The target is the mycothiol maleylpyruvate isomerase N-terminal domain protein from Hyphomicrobiales.

Target sequence: MSAKERPQDEREALAALQARQGKGARYDSPASPAAELLLARRGAAYFARKLNELDDIALDGGSSLNGVGRRLIVARVGYEARAMARIAEAAREGHGEESLGDPEQEPDDEILGTCLPAHALRYLFEHAQAHLNVEWRDLTDAAWDHTVVSLKGRRVTPRQTVRERAVTLWLSAVALGNGGRLSDIPGEIRPASISTNDQQS

Starting minibinder: MDNITEAEINQLKGEIDEDQQKKMAIELLKKSIKGVGNPIKYMEENGQEESEVYKEAKRWIEALKERLKELEA

Predicted complex (target, then binder):
Amino acid sequence: MSAKERPQDEREALAALQARQGKGARYDSPASPAAELLLARRGAAYFARKLNELDDIALDGGSSLNGVGRRLIVARVGYEARAMARIAEAAREGHGEESLGDPEQEPDDEILGTCLPAHALRYLFEHAQAHLNVEWRDLTDAAWDHTVVSLKGRRVTPRQTVRERAVTLWLSAVALGNGGRLSDIPGEIRPASISTNDQQS
Amino acid sequence: MDNITEAEINQLKGEIDEDQQKKMAIELLKKSIKGVGNPIKYMEENGQEESEVYKEAKRWIEALKERLKELEA
């Protein structure tokens, strides 16, 4: 048995705890949607890889969605994470209460997000996704099912956001148009409503 | 949340005809050009043409206009 393996395992555990900032670093709550969280976290890694394959010139380009540029996809994905982090935060802080923020607060504007310099657009995704992951890890059992009203007026729980986030991350990675395929998306989160199987009969 | 739309998912699946695809793209590009154009006009009226945000927005709106021109050709 090599002593080399022991110090490396301890460093990795410490780094994970430091990145998670306290209790959330070790575990999601027992009531968390563990399977969906795994799919969302795998999706975040997949999206990050596809985004990292694009240099800044390629980021200016079109996607597999005609008229939807790659910059717009990244802005949508980043701002969704910020919105979902606000939902999780509100659920955590509003035990026994259902409310979201200042009614004068404006939702993020994804079209304006496309005007960010490339490095800022990449940072938007990276920071918002990391923040969302921390907010999910900080949720208690009860908070996962605490209903809040989003900035757009939707009644929603943090639990519901996890599957939605996974769908966004996997589909948006394919939409970037640099080699992702619909067949790469885990079957558990492929939108069944888009199957259109009835057209074949 | 503004998730990817059902129409966009169908486009990824190759299940939207070219005419509908083109109409969706033109509509979104026109909306995007308008949405970027408003801040550009504000920055020009307020002497902010040397900012990095302005320069990036100007470069981007020209790219959007070029793409729209290609689709309408």

All structures and binding effects here come from computation rather than measurement.

The first round makes L12K+L71F in the binder. L12, in helix 1, rests against target L65 and A175, while L71, in helix 3, only grazes target N66. Is this bad news for binding? Yes, predicted binding suffers badly, and the starting design remains the running best. The variant cannot be placed reliably on the target. A charge in a greasy patch is a plausible culprit, though the two edits cannot be separated.

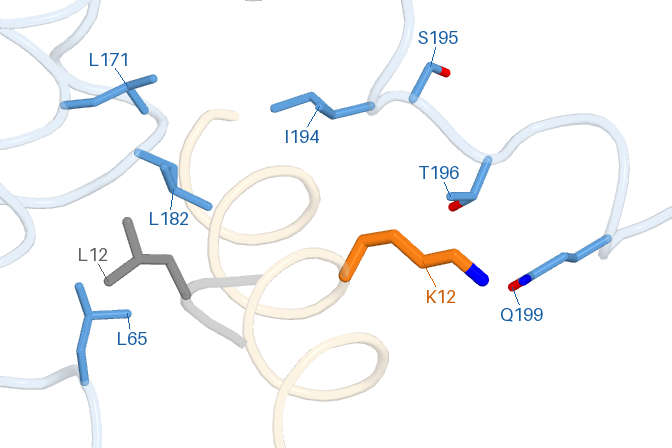
L12K laid onto the earlier pose near target L65, L171 and L182, with the old side chain gray, the new one orange and target residues blue. Here and below, any dashes link polar atoms that lie close in one sampled model; the discussion ignores those that don't recur across predictions.

N3K changes a residue in the binder's opening loop that hydrogen-bonds to target T168. Would the binder bind better or worse afterward? Worse, according to the prediction. The lysine finds no lasting partner, the binder shifts, and its I9 loses touch with target L171. A long, charged side chain seems a poor fit here.

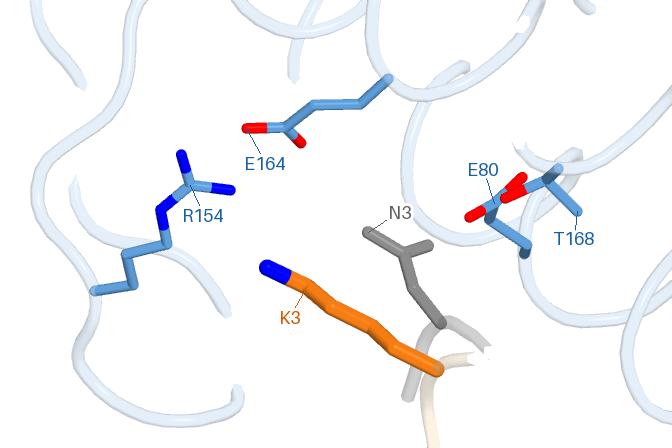
N3K with target E80, R154, E164 and T168.

A63K replaces a helix 3 alanine that has no consistent contact with the target. Is this variant a stronger binder than the running best, or a weaker one? A stronger one, as modelled, so A63K is carried forward. The lysine reaches target D60, probably helped by its length and by a positive charge that suits an acidic neighbor.

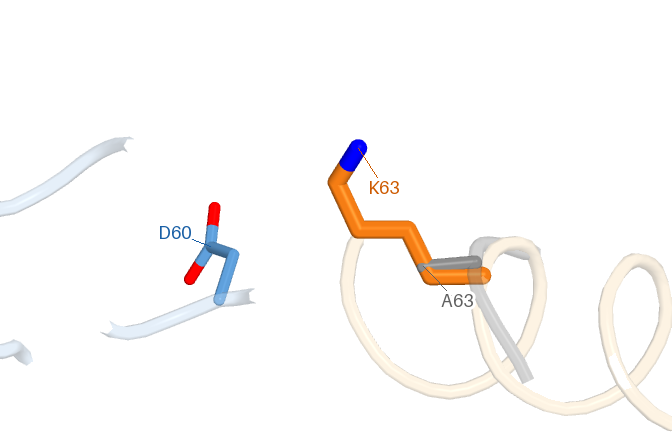
A63K with target D60.

E56F removes a helix 3 glutamate that forms a salt bridge with target R71 and lies against C115 and P117. Does that spell trouble for binding? Yes, predicted binding falls. The phenylalanine touches target R71 and C115, but the salt bridge and the P117 contact go, as does the bridge from binder R59 to target D60. A bulky ring with no polar group may suit this partly charged spot poorly.

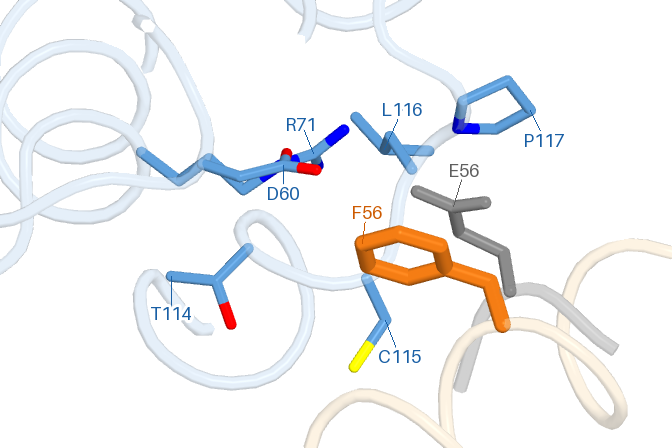
E56F with target D60, R71, C115 and P117.

I9M+Q11L alters helix 1, where I9 leans on target L171, and Q11 touches target L65 while hydrogen-bonding to the backbone of N66. Would binding be better or worse? Far worse, the prediction says. Binder M9 keeps target L171 and adds S193, while binder L11 keeps only target L65. Leucine's side chain cannot make the hydrogen bond, which may explain the drop, although the methionine could share the blame.

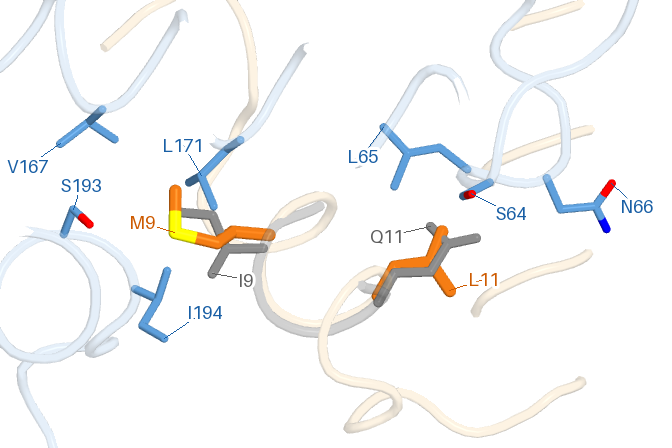
I9M+Q11L with target L65, N66, L171 and S193.

E8V+E56H swaps out two binder glutamates. E8, in helix 1, touches target L65 and pairs with R76, while E56 pairs with target R71 beside C115 and P117. Which better describes the variant, stronger or weaker than the running best? Much weaker in the model, with no dependable binding position. Giving up both acidic partners for the target's arginines may be too costly, but neither edit is tested alone.

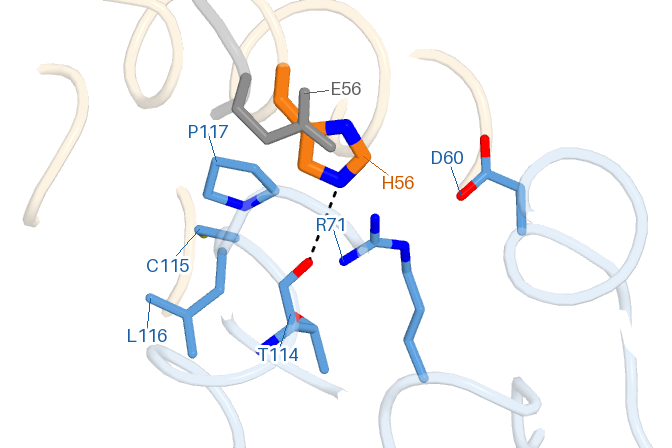
E56H with target D60, R71, C115 and P117.

In I4V+S32Y, the opening loop's I4 starts out against target L171, and helix 2's S32 just brushes target I111. Real talk, is this pair bad news? Yes, computed binding drops sharply. V4 still touches target L171, and Y32 meets target L72 and I111, but binder L28 loses its hold on L72. The tyrosine may displace a useful neighbor, or the smaller valine may fill its space less well.

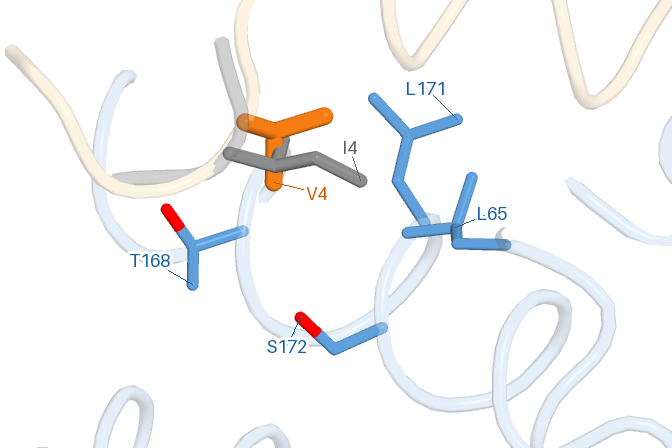
I4V with target L65, T168, L171 and S172.

W60Y changes the helix 3 tryptophan that lies against target D60, R71 and T114 and hydrogen-bonds to T114. Would the binder do better or worse with tyrosine? Neither, as predicted binding is similar, and the running best keeps W60. Tyrosine holds on to target R71 and T114 without the hydrogen bond or the D60 contact, suggesting that an aromatic face does most of the work.

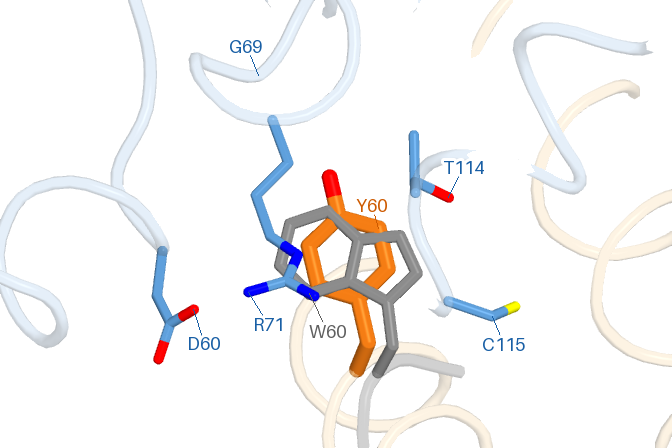
W60Y with target D60, R71 and T114.

A57I enlarges a helix 3 alanine that sits against target C115. Does this make a stronger binder than the running best, or a weaker one? A weaker one, by prediction. Isoleucine touches the same cysteine and nothing new, while binder E56 loses its bridge to target R71 and binder M1 leaves target M84. The branched side chain probably crowds a close fit.

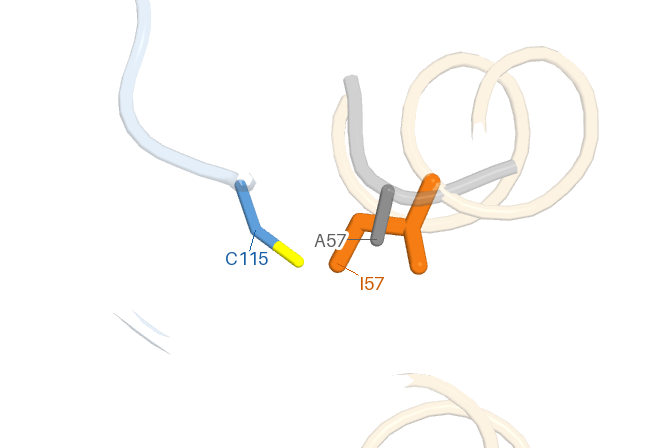
A57I with target C115.

M1R+L28T edits the binder's first residue, which touches target E80 and M84, and a helix 2 leucine nestled against target V68 and L72. Is that bad for binding? Yes, it is expected to suffer greatly, and the model finds no convincing arrangement for the complex. Both edits trade a greasy side chain for a more polar one, so lost hydrophobic contact at either site could be responsible.

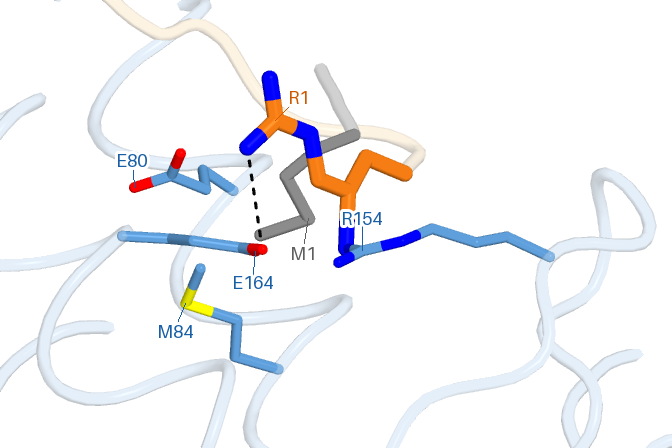
M1R with target E80, M84, R154 and E164.

V36R+K63Y replaces the helix 2 valine on target C115 and the helix 3 lysine on target D60. Would the binder hold on better or worse? Far worse, as computed, and its placement becomes uncertain. Arginine may be too large and charged for the valine's spot, and tyrosine gives up a lysine that helped earlier. Their separate costs are unknown.

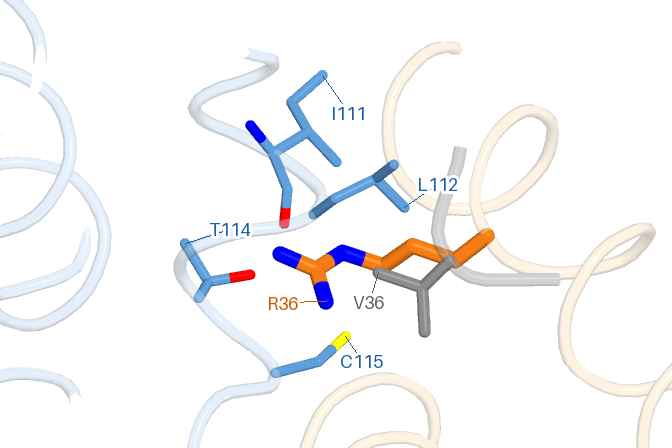
V36R laid onto the earlier pose near target I111, L112, T114 and C115.

I4M revisits the opening-loop isoleucine that touches target L171. Which fits this variant, stronger or weaker than the running best? Stronger in the prediction, so I4M joins A63K. Methionine keeps target L171 and also reaches L65. Its longer, more flexible chain seems able to span the two leucines while keeping the contact hydrophobic.

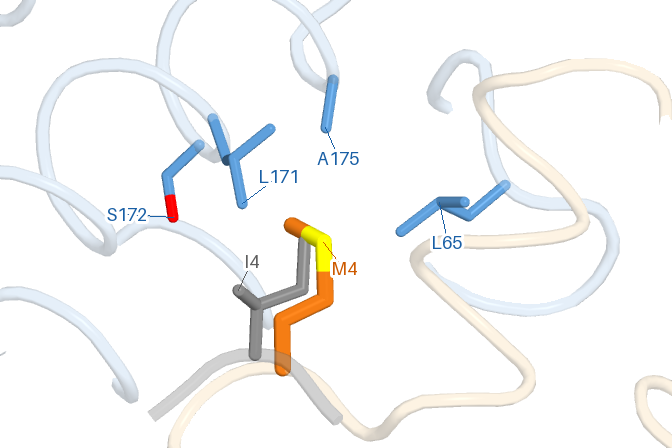
I4M with target L65, L171, S172 and A175.

E15S shortens a glutamate in the loop after helix 1 that only skims target S193. Is this bad news for the binder? Yes, predicted binding falls a long way. The serine makes no persistent contact with the target, but losing so light a touch does not explain so large a drop.

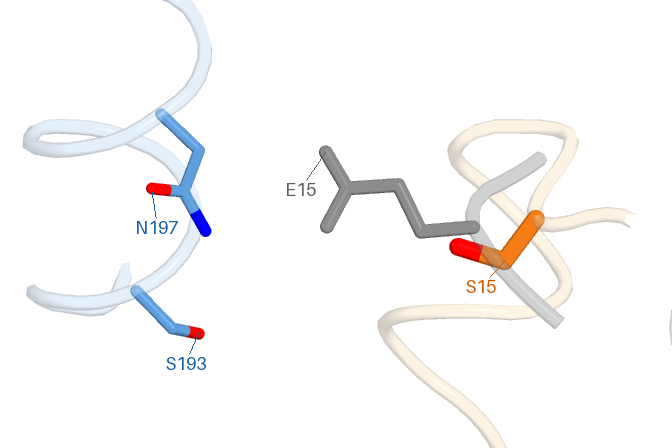
E15S with target S193 and N197.

K13L changes a helix 1 lysine that lies along target L182 and I194 and hydrogen-bonds to S193. Would binding get better or worse? Much worse in the model, which no longer settles on a trustworthy pose. Lysine offers a greasy stem and a polar tip, and this site may need both, whereas leucine supplies only the grease.

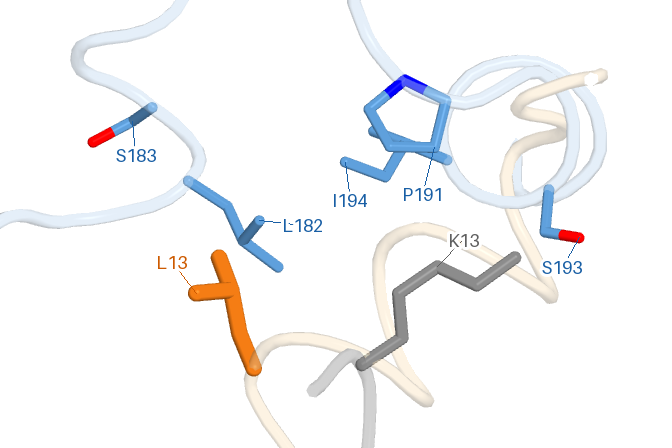
K13L laid onto the earlier pose near target L182, P191, S193 and I194.

N3E+M4V changes neighbors in the opening loop. N3 touches target R76 and T168 and hydrogen-bonds to the R76 backbone, while M4 spans target L65 and L171. Is the result stronger or weaker than the running best? It is predicted to be far weaker. Neither new residue stays in contact, the binder shifts, and its L29 and K63 part from target G67 and D60, respectively. Charge at position 3 and valine at position 4 have each appeared in a losing variant already, so either could be unseating the loop.

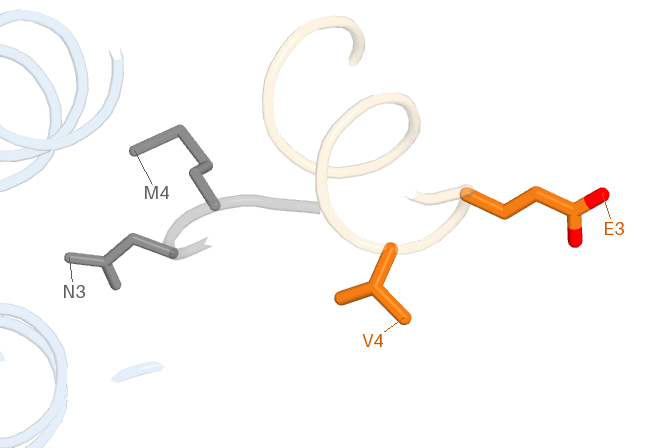
N3E+M4V with the old binder laid onto the new pose and no target residue close enough to draw.

N3I+E56Q replaces that same asparagine on target R76 and T168, along with the helix 3 glutamate that bridges to target R71 and touches P117. Is the pair bad news for binding? No, good news: predicted binding rises, and both edits are kept. I3 rests against target R76, E80 and T168. Q56 hydrogen-bonds to target D60 and contacts R71, C115, L116 and P117. Elsewhere, binder Q21 gains target N66 and binder V53 gains target C115 and P117, while binder R59 loses both its bridge to target D60 and its unfavorable closeness to R71. Glutamine may make up for the missing salt bridge with a hydrogen bond that phenylalanine cannot offer, but the credit belongs to the pair.

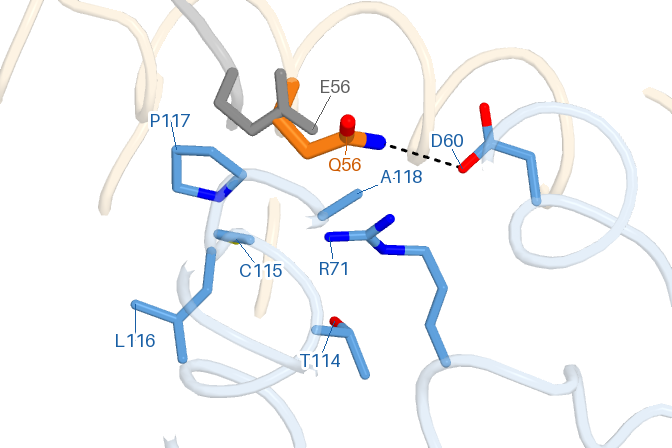
E56Q with target D60, R71, C115, L116 and P117.

The best design overall carries N3I+I4M+E56Q+A63K. It is predicted to bind far better than the start, with a confidently modelled interface.

Final sequence: MDIMTEAEINQLKGEIDEDQQKKMAIELLKKSIKGVGNPIKYMEENGQEESEVYKQAKRWIEKLKERLKELEA

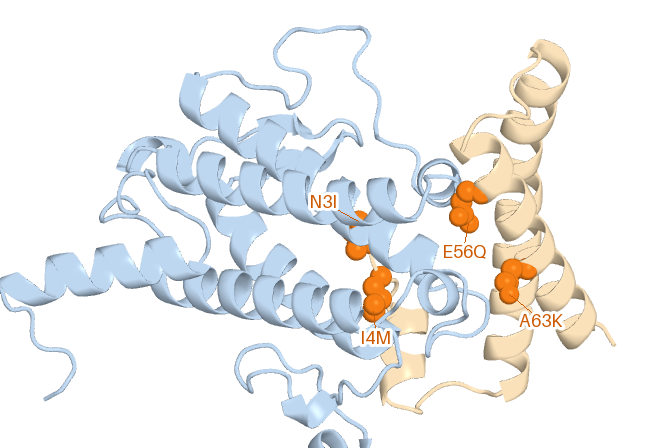
The whole final complex, with the target pale blue, the binder pale orange and the side chains from N3I+I4M+E56Q+A63K as orange spheres.

So what does this target want from a binder? The predictions favor hydrophobic cover for target L65, L171 and A175, supplied by binder M4, I9 and L12, with methionine preferred to isoleucine at position 4. Polar groups border that patch: binder E8 pairs with target R76, Q11 bonds to the backbone of target N66, and K13 and E15 reach the backbone of target A192 and I194. Along helix 2, the favored design keeps greasy side chains, with L28 on target V68 and L72, and V36 on target C115.

In helix 3, the predictions favor a small residue at 57 and an aromatic one at 60, either tryptophan or tyrosine. Lysine beats alanine at 63, although its contact with target D60 is absent from the final model. Glutamine at 56 does well together with an uncharged isoleucine at 3.

The clearest things to avoid in the binder, each tested alone, are lysine at 3, leucine at 13, serine at 15, phenylalanine at 56 and isoleucine at 57. With less certainty about the cause, the paired edits also warn against putting charge at 12 or 36, shrinking 4 or 28, and stripping the polar groups from 8 or 11.